# Nanobody design against a bacterial KTSC domain-containing protein

Target: MHGLDSLSLAAAGYDAREKELTLAFRHGGIYRYFGVPRRAYRALMRAESKGQFFTGQIRGHYRFEKLDSP

Starting nanobody, numbered sequentially along the chain: QVQLVESGGGLVQAGGSLTLSCVASGRTSRIYEIGWFRQAPGKEREFVAAIRWYGGSTNYADSVKGRFTISRDDAKNTVYLQMNSLKPEETAVYYCAAKLWVFFDNPDPNYAYWGQGTQVTVSS

Here is the predicted structure of the unmutated complex.
């Protein structure tokens, strides 16, 4: 049984000047989220479950685009 | 780790142009962003421009917008800073820096790597 947890997120990058959050997923590619305030990024970094935080606070709350895989 | 080597600095007259290069080597797949910073004597280091390693989005300090252009040559792992219409107050040591992805399973304890710097002198 799979829940929402940190295993789905592999890495994050953040540009505070552009409010640009980039997330790399273990099996789902790289996504860039726009208009993400620094406070939301810091909360993601502190979250016990990054997957649950993403689903609750990031997914569906910000415009995004999919980037090519690394 | 990541190594950065700047080049292209020198003496230029006010109003002139100069192109700086930053060559990245080592574990370059870990790079999230390359930025340029500058530091004049007795002043704090200040942000100039940055480019994301993936997607290529850029941002600039207000003082250089419209005059400076940051770009990347993917094949050479090289980031360029084209500086046009240079002003004497832009005399400084220019540094490139790499900001890394934060990998949750295997984080690098250093999230930034710096080059040695290259001197730019703009004469009036």
């Amino acid at each position: 049984m799979h829940g929402l947890d940190s295993l789905s997120l592999a890495a994050a990058g953040y540009d505070a000047r552009e409010k640009e959050l980039t997330l790399a997923f273990r099996h789902g590619g790289i996504y860039r989220y726009f208009g993400v305030p620094r406070r939301a990024y810091r909360a993601l970094m502190r979250a016990e479950s990054k997957g649950q935080f993403f689903t609750g606070q990031i997914r569906g709350h910000y415009r995004f685009e999919k980037l090519d895989s690394p | 780790q990541v190594q950065l080597v700047e080049s292209g600095g020198g003496l230029v007259q006010a109003g002139g142009s100069l192109t700086l290069s930053c060559v990245a080597s080592g574990r370059t797949s870990r790079i999230y962003e390359i930025g340029w910073f500058r530091q004049a004597p007795g002043k704090e280091r200040e942000f100039v421009a940055a480019i994301r390693w993936y997607g290529g989005s850029t941002n600039y300090a207000d003082s250089v917008k419209g005059r400076f252009t940051i770009s990347r040559d993917d094949a050479k792992n090289t980031v360029y800073l084209q500086m046009n219409s240079l002003k004497p107050e832009e005399t400084a040591v220019y540094y490139c820096a790499a900001k890394l992805w934060v990998f949750f399973d295997n984080p690098d304890p250093n999230y930034a790597y710096w080059g040695q710097g290259t001197q730019v002198t703009v004469s009036s």

However plausible, all structures and binding effects here are predictions, not measurements.

## Y32F and R52K

The binder's Tyr32 (CDR1) lies against target Gly13 and Tyr14 and hydrogen-bonds to Thr22. Its Arg52 (CDR2) forms salt bridges with target Asp15 and Glu20. Carrying Y32F and R52K, the binder shows improved predicted binding, and this mutant becomes the parent sequence.

Phe32 keeps the packing without the hydrogen bond, and Lys52 keeps the salt bridges. Binder Glu33 and Asn59 gain polar contacts with target Arg17. Neither change can be credited alone.

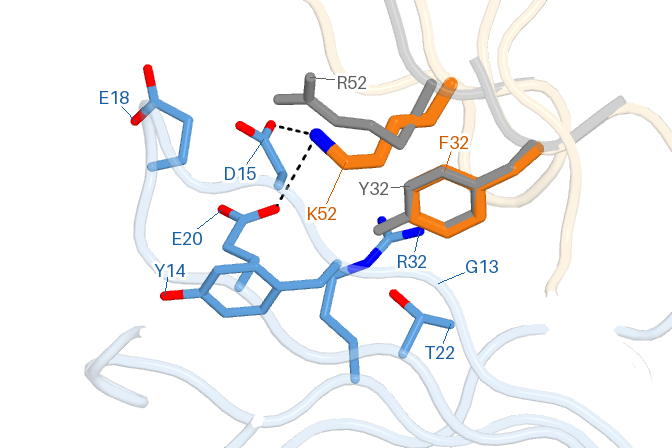
Y32F and R52K near target Gly13, Tyr14, Asp15, Glu20 and Thr22, with old side chains gray, new ones orange and target residues blue. Throughout, dashed lines are the polar contacts of just the one model drawn; only those that persist from model to model count as bonds in the text.

## Y54F and F104R

Binder Tyr54 (CDR2) rests on target Ile30 and Pro70. Binder Phe104 (CDR3) nestles among target Leu9 to Ala12, Met45 and Lys50, with a backbone hydrogen bond to Ala10. Swapping in Y54F and F104R is expected to give a far weaker binder, so the parent stays.

Phe54 keeps its contacts, but Arg104 only grazes target Lys50 and the binder shifts. A positive charge probably suits this largely nonpolar patch poorly.

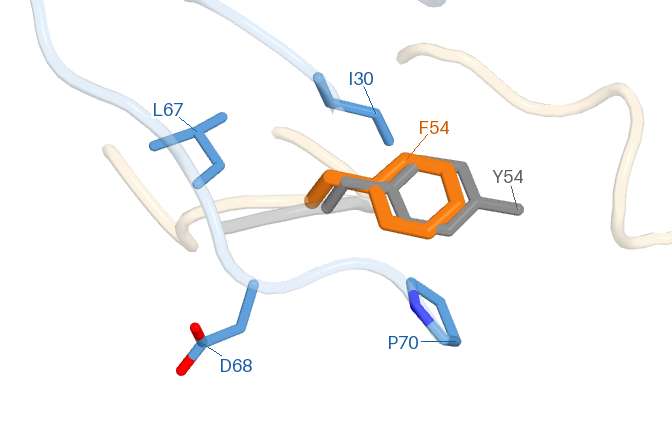
Y54F near target Ile30, Leu67, Asp68 and Pro70.

## F32S and D105H

Binder Phe32 covers target Gly13, Tyr14 and Thr22, while binder Asp105 (CDR3) pairs with target Arg26. Against the parent sequence, F32S with D105H is predicted to make a much poorer binder, and both are dropped.

No reliable binding arrangement emerges. Losing the ring, the salt bridge or both could be responsible.

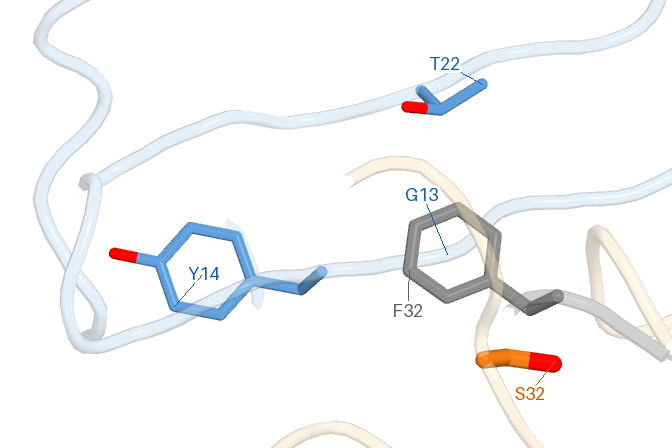
F32S near target Gly13, Tyr14 and Thr22.

## K99E

Binder Lys99 (CDR3) hydrogen-bonds to the backbone of target Tyr14. Where K99E is made, predicted affinity is roughly preserved, and the parent keeps lysine.

Glu99 hardly reaches that tyrosine, while binder Ser57 gains a hydrogen bond to target Arg32. The lysine's bond seems either minor or easily compensated.

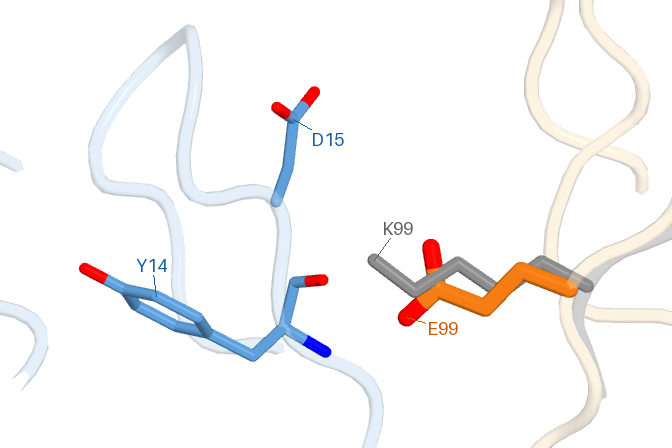
K99E near target Tyr14 and Asp15.

## F104G

This change removes the binder ring lying between the target's Ala10 to Ala12 strand and its Met45 and Lys50. Modelled binding after F104G deteriorates sharply, so Phe104 stays.

Gly104 only brushes those last two residues and loses the backbone bond to target Ala10. Binder Lys52 also loses its salt bridge to target Glu20. As the sole change, this points to Phe104 as an anchor, probably because the small alanines leave room for a ring to lie close.

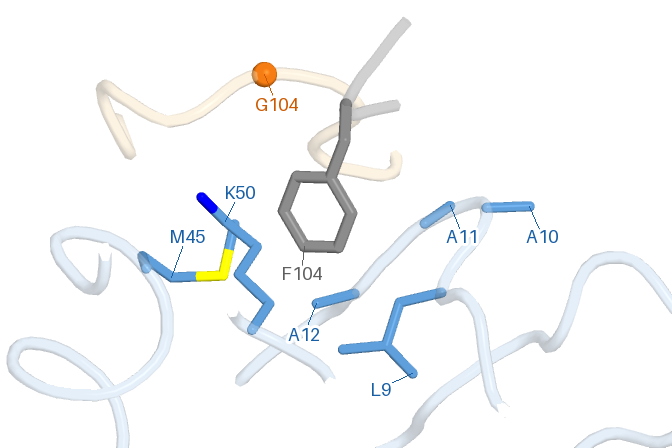
F104G near target Leu9 to Ala12, Met45 and Lys50.

## E33L and W101F

Binder Glu33 (CDR1) pairs with target Arg17 but sits near the like charge of Asp15. Binder Trp101 (CDR3) spans target Ala11, Ala12, Thr22, Ala24 and Ile30. The prediction flags E33L with W101F as an affinity gain, and this mutant becomes the parent sequence.

Leu33 gives up the salt bridge and lightly touches target Asp15, which binder Phe32 now contacts too. Phe101 covers target Ala11 to Gly13 and Thr22. Relief of charge repulsion is a plausible reason, though a better ring fit could contribute.

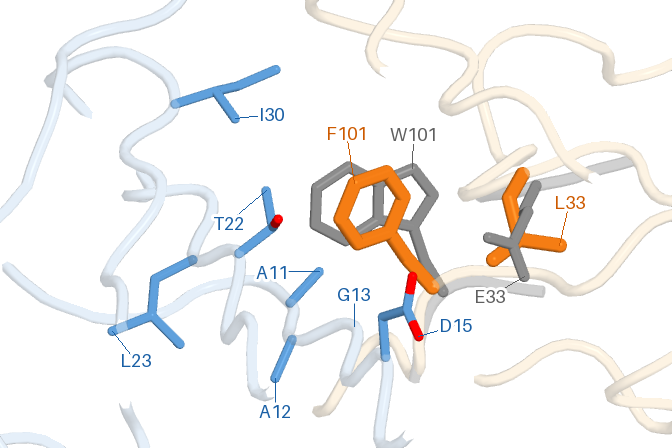
E33L and W101F near target Ala11 to Gly13, Asp15, Thr22 and Ile30.

## F32S and K99R

Binder Phe32 now lies across target Gly13 to Asp15 and Thr22, and binder Lys99 still bonds to the backbone of target Tyr14. Carrying F32S and K99R, the binder is severely impaired in predicted binding, and the parent stands.

Ser32 makes no lasting contact, and Arg99 only skims target Tyr14. Since K99E loses the same hydrogen bond harmlessly, the missing ring is the likelier cause.

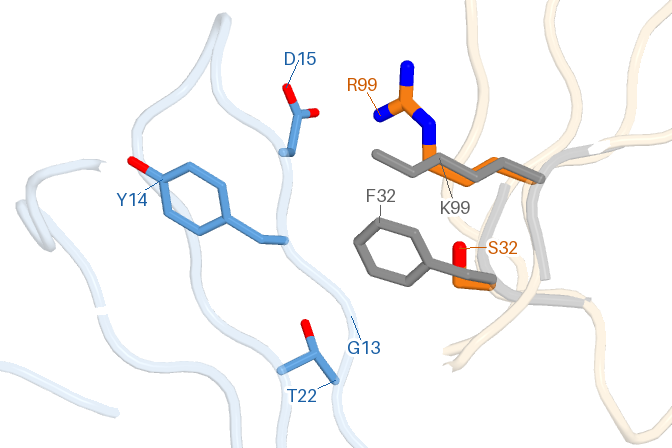
F32S and K99R near target Gly13 to Asp15 and Thr22.

## Y54N

The ring of binder Tyr54 leans on target Ile30 and Pro70. Swapping in Y54N should, by prediction, leave an about equally good binder, and the parent keeps tyrosine.

Asn54 loses that packing but makes a backbone hydrogen bond with target Arg32. A ring appears optional here.

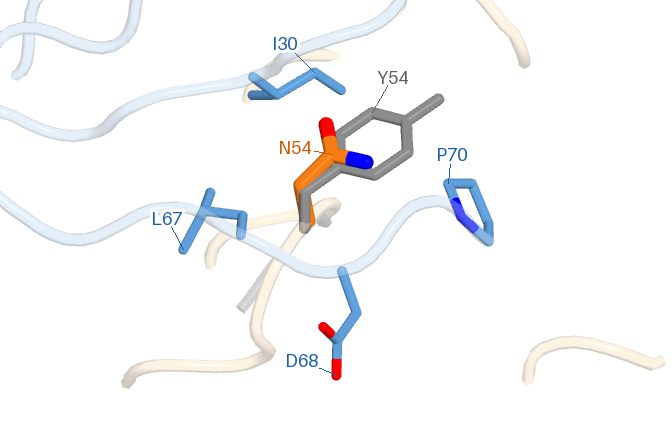
Y54N near target Ile30, Leu67, Asp68 and Pro70.

## F101Y and F104Y

Each change adds a hydroxyl to a binder ring: Phe101 over target Ala11 to Gly13 and Thr22, and Phe104 against target Leu9 to Ala11, Met45 and Lys50. Relative to the parent sequence, the mutant is predicted to be a far poorer binder and is discarded.

It cannot be placed on the target with confidence. Burying a hydroxyl without a partner is costly, which might apply at either position.

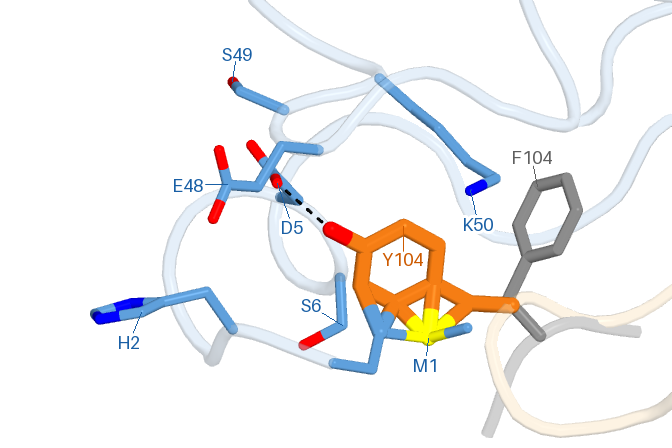
F104Y with target Met1, His2, Asp5, Ser6 and Glu48 to Lys50.

## K52R and F103W

Binder Lys52 pairs with target Asp15 and Glu20, and binder Phe103 (CDR3) touches target Ala11. Where K52R and F103W are made, computed affinity falls, so neither is kept.

Arg52 retains the salt bridges, and Trp103 extends to target Ala10 as well. These contacts do not explain the decline.

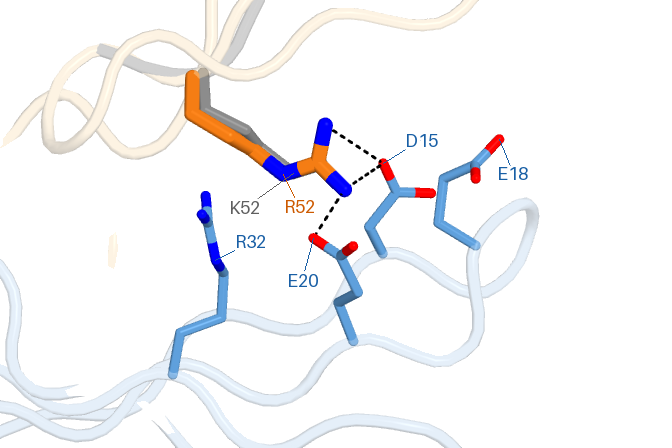
K52R near target Asp15, Glu18, Glu20 and Arg32.

## S57A and F101W

Binder Ser57 (CDR2) is in marginal contact with target Glu20 and Arg32, while binder Phe101 sits on target Ala11 to Gly13 and Thr22. Predicted binding after S57A and F101W remains comparable, and the parent is unchanged.

Ala57 stays peripheral, and Trp101 trades target Gly13 for Ala24. Either ring seems acceptable, which suggests, without isolating it, that E33L drives the earlier gain.

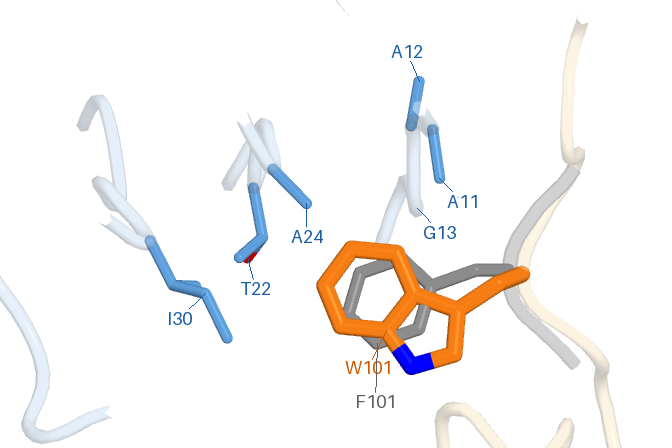
F101W near target Ala11 to Gly13, Thr22, Ala24 and Ile30.

## K52N and V102S

Binder Lys52 supplies the positive charge facing target Asp15 and Glu20. Binder Val102 (CDR3) touches target Met45 and bonds backbone to backbone with Ala12. K52N with V102S is flagged for a large predicted affinity loss and is not carried forward.

Asn52 exchanges the salt bridges for a hydrogen bond to target Thr22. Ser102 keeps the backbone bond but loses the methionine contact. Either loss could matter.

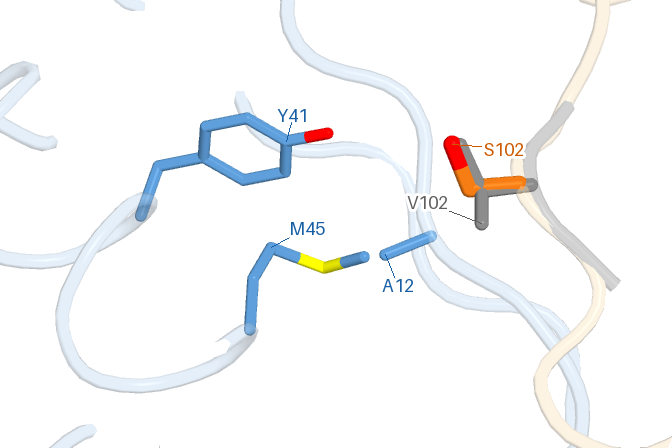
V102S near target Ala12, Tyr41 and Met45.

## Y54E and N59I

Binder Tyr54 contacts target Ile30 and Pro70, and binder Asn59 (CDR2) lies against target Glu18. Carrying Y54E and N59I, the binder is greatly impaired in modelled binding, so the parent remains.

Glu54 still meets target Ile30, and Ile59 still meets Glu18. Given Y54N, losing the ring is an unlikely explanation. The new charge may be unwelcome near target Asp68, or isoleucine may suit its acidic neighbor poorly.

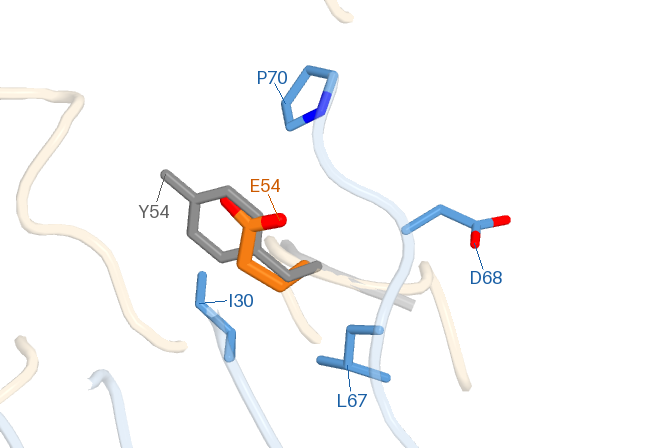
Y54E near target Ile30, Leu67, Asp68 and Pro70.

## D105Y

Binder Asp105 forms a salt bridge with Arg26 in a target loop. Swapping in D105Y is expected to leave about as good a binder, and the parent keeps aspartate.

Tyr105 lies against the arginine instead. Packing may replace the charge pair, or this position may simply contribute little.

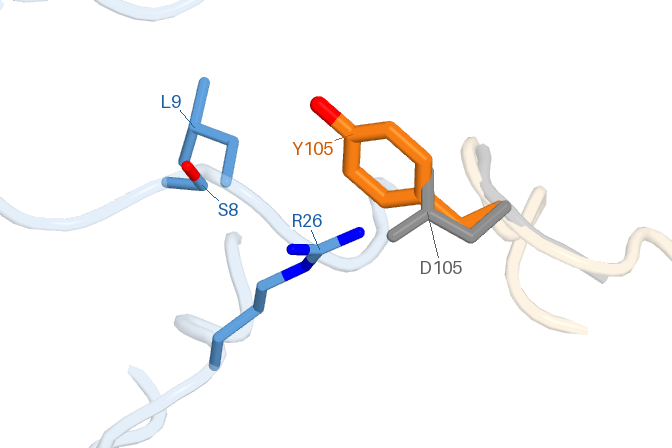
D105Y near target Ser8, Leu9 and Arg26.

## S57G and D105L

Binder Ser57 grazes target Glu20 and Arg32, and binder Asp105 pairs with target Arg26. Against the parent sequence, S57G with D105L is predicted to leave binding essentially unchanged, and neither is adopted.

Gly57 loses touch with the target and Leu105 nearly does, while binder Gly56 gains a backbone hydrogen bond to target Arg32. The salt bridge again looks dispensable, which shifts suspicion toward F32S in the earlier mutant with D105H.

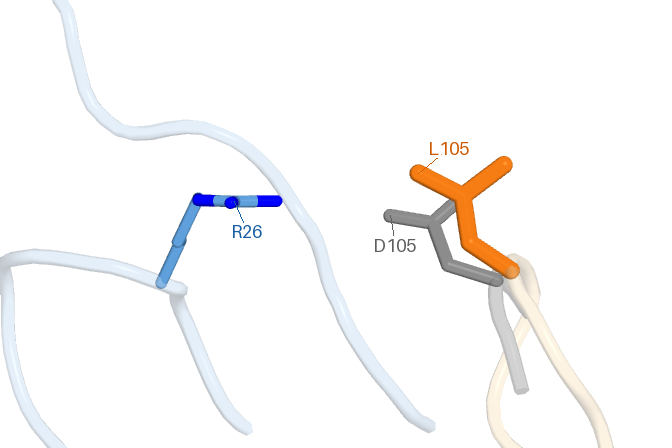
D105L beside target Arg26.

## F32W and F101Y

Binder Phe32 and Phe101 both contact target Gly13 and Thr22, with the former extending to Asp15 and the latter to Ala11. Where F32W and F101Y are made, predicted affinity drops steeply, and the parent is retained.

Trp32 loses target Thr22, while Tyr101 keeps its neighbors. Binder Phe47, Asn59 and Lys99 lose their contacts with target Arg17, Glu18 and Tyr14, respectively. Enlarging both rings on this shared surface may push the binder out of position.

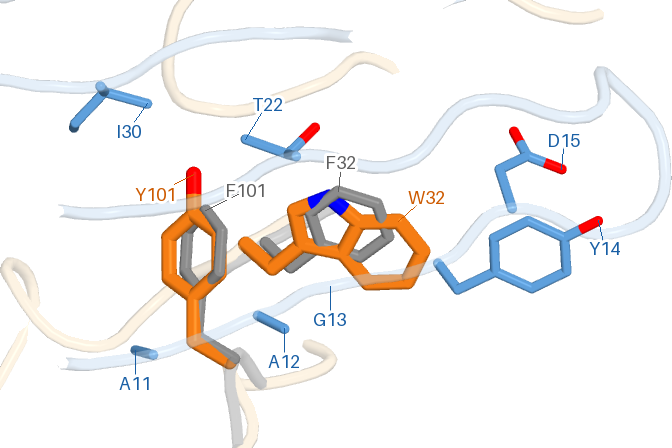
F32W and F101Y near target Ala11 to Asp15, Thr22 and Ile30.

## G55W

Binder Gly55 (CDR2) has no side chain and only just reaches target Arg32 and Leu67. Computed binding after G55W improves, and this mutant becomes the parent sequence.

Trp55 settles against target Thr22, Ile30 and Leu67 and hydrogen-bonds to the backbone of Asp68. Binder Tyr54 cedes its contact with target Ile30. The indole probably helps by covering underused nonpolar surface while also supplying a hydrogen-bond donor.

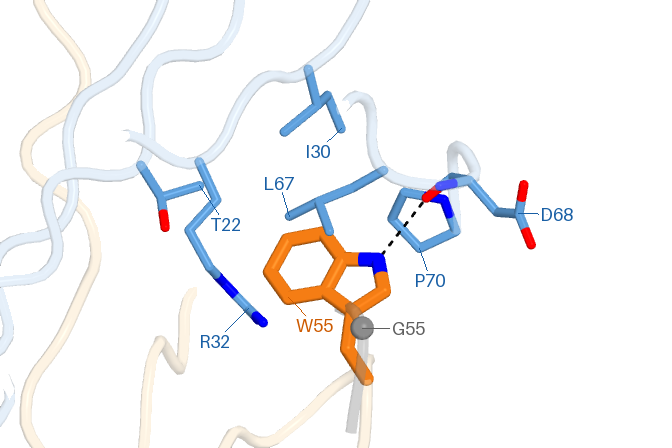
G55W near target Thr22, Ile30, Arg32, Leu67, Asp68 and Pro70.

## F32T and F104E

Binder Phe32 covers target Gly13 to Asp15 and Thr22, and binder Phe104 fills the space by target Leu9 to Ala12, Met45 and Lys50. The prediction flags a large affinity loss for F32T with F104E, and both are discarded.

The mutant finds no dependable position on the target. Removing both rings likely costs too much packing, even with target Lys50 as a potential partner for the glutamate.

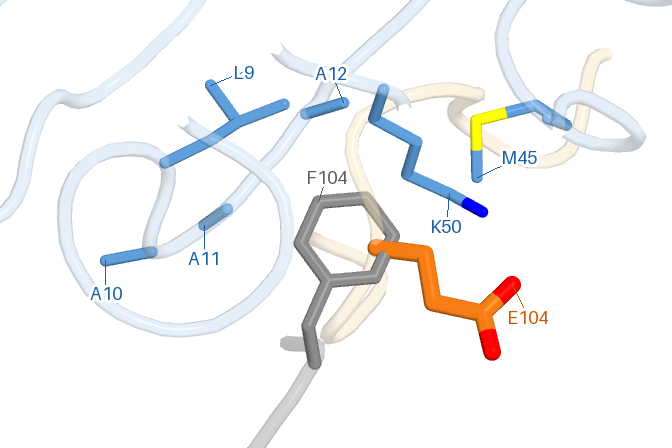
F104E, overlaid on the parent's pose, near target Leu9 to Ala12, Met45 and Lys50.

## V102S and F104Y

Binder Val102 and Phe104 both touch target Met45, and their backbones bond to target Ala12 and Ala10, respectively. Carrying V102S and F104Y, the binder is heavily impaired in predicted binding, so the parent stays.

The complex is too uncertain to assign contacts. Both changes put hydroxyls near the methionine, where nonpolar groups probably fit better, but neither is tested alone.

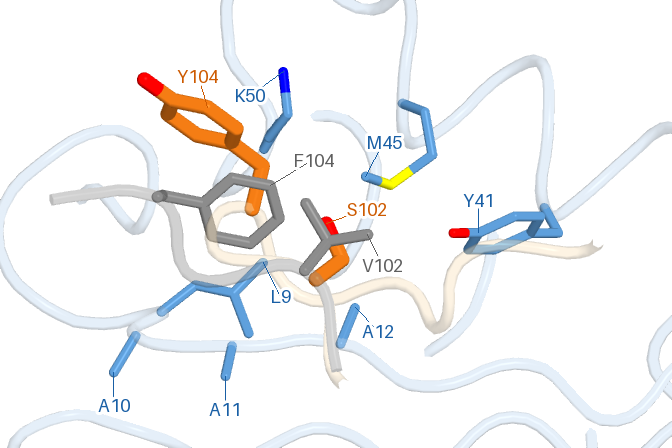
V102S and F104Y, overlaid on the parent's pose, near target Leu9 to Ala12, Tyr41, Met45 and Lys50.

## The resulting design

The best design carries Y32F, E33L, R52K, G55W and W101F. Its interface is modelled with confidence, and it is predicted to bind far better than the starting nanobody.

Final sequence: QVQLVESGGGLVQAGGSLTLSCVASGRTSRIFLIGWFRQAPGKEREFVAAIKWYWGSTNYADSVKGRFTISRDDAKNTVYLQMNSLKPEETAVYYCAAKLFVFFDNPDPNYAYWGQGTQVTVSS

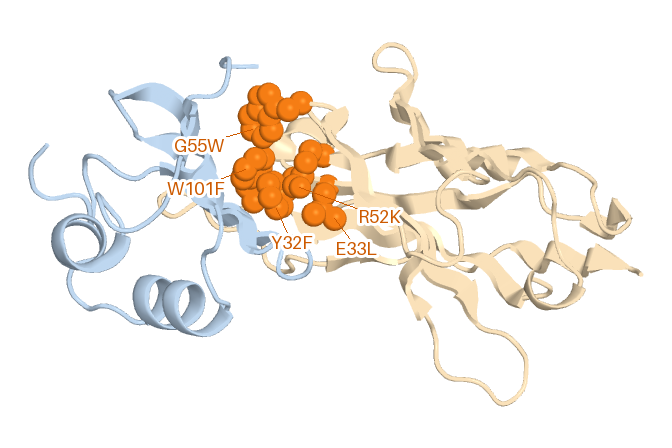
The whole final complex, with the target pale blue, the binder pale orange and side chains that differ from the start as orange spheres.

## What this target wants

The predictions favor nonpolar cover for the target's Ala10 to Tyr14 strand. Binder Phe104 is the clearest anchor, and it and Val102 bond to that strand's backbone while contacting target Met45. Further along, the preference is for phenylalanine at binder position 32 and phenylalanine or tryptophan at 101. Tryptophan at 55 adds a predicted gain against target Ile30 and Leu67.

Facing target Asp15 and Glu20, the favored binder has lysine at 52 and uncharged leucine at 33, though neither is tested alone. Binder positions 57 and 105 look permissive, and Asn54 and Glu99 are tolerated.

Above all, the predictions argue against replacing binder Phe104. On evidence from paired changes only, they also disfavor small polar residues or tryptophan at 32, tyrosine at 101, serine at 102, loss of the charge at 52, Arg52 with Trp103, and Glu54 with Ile59.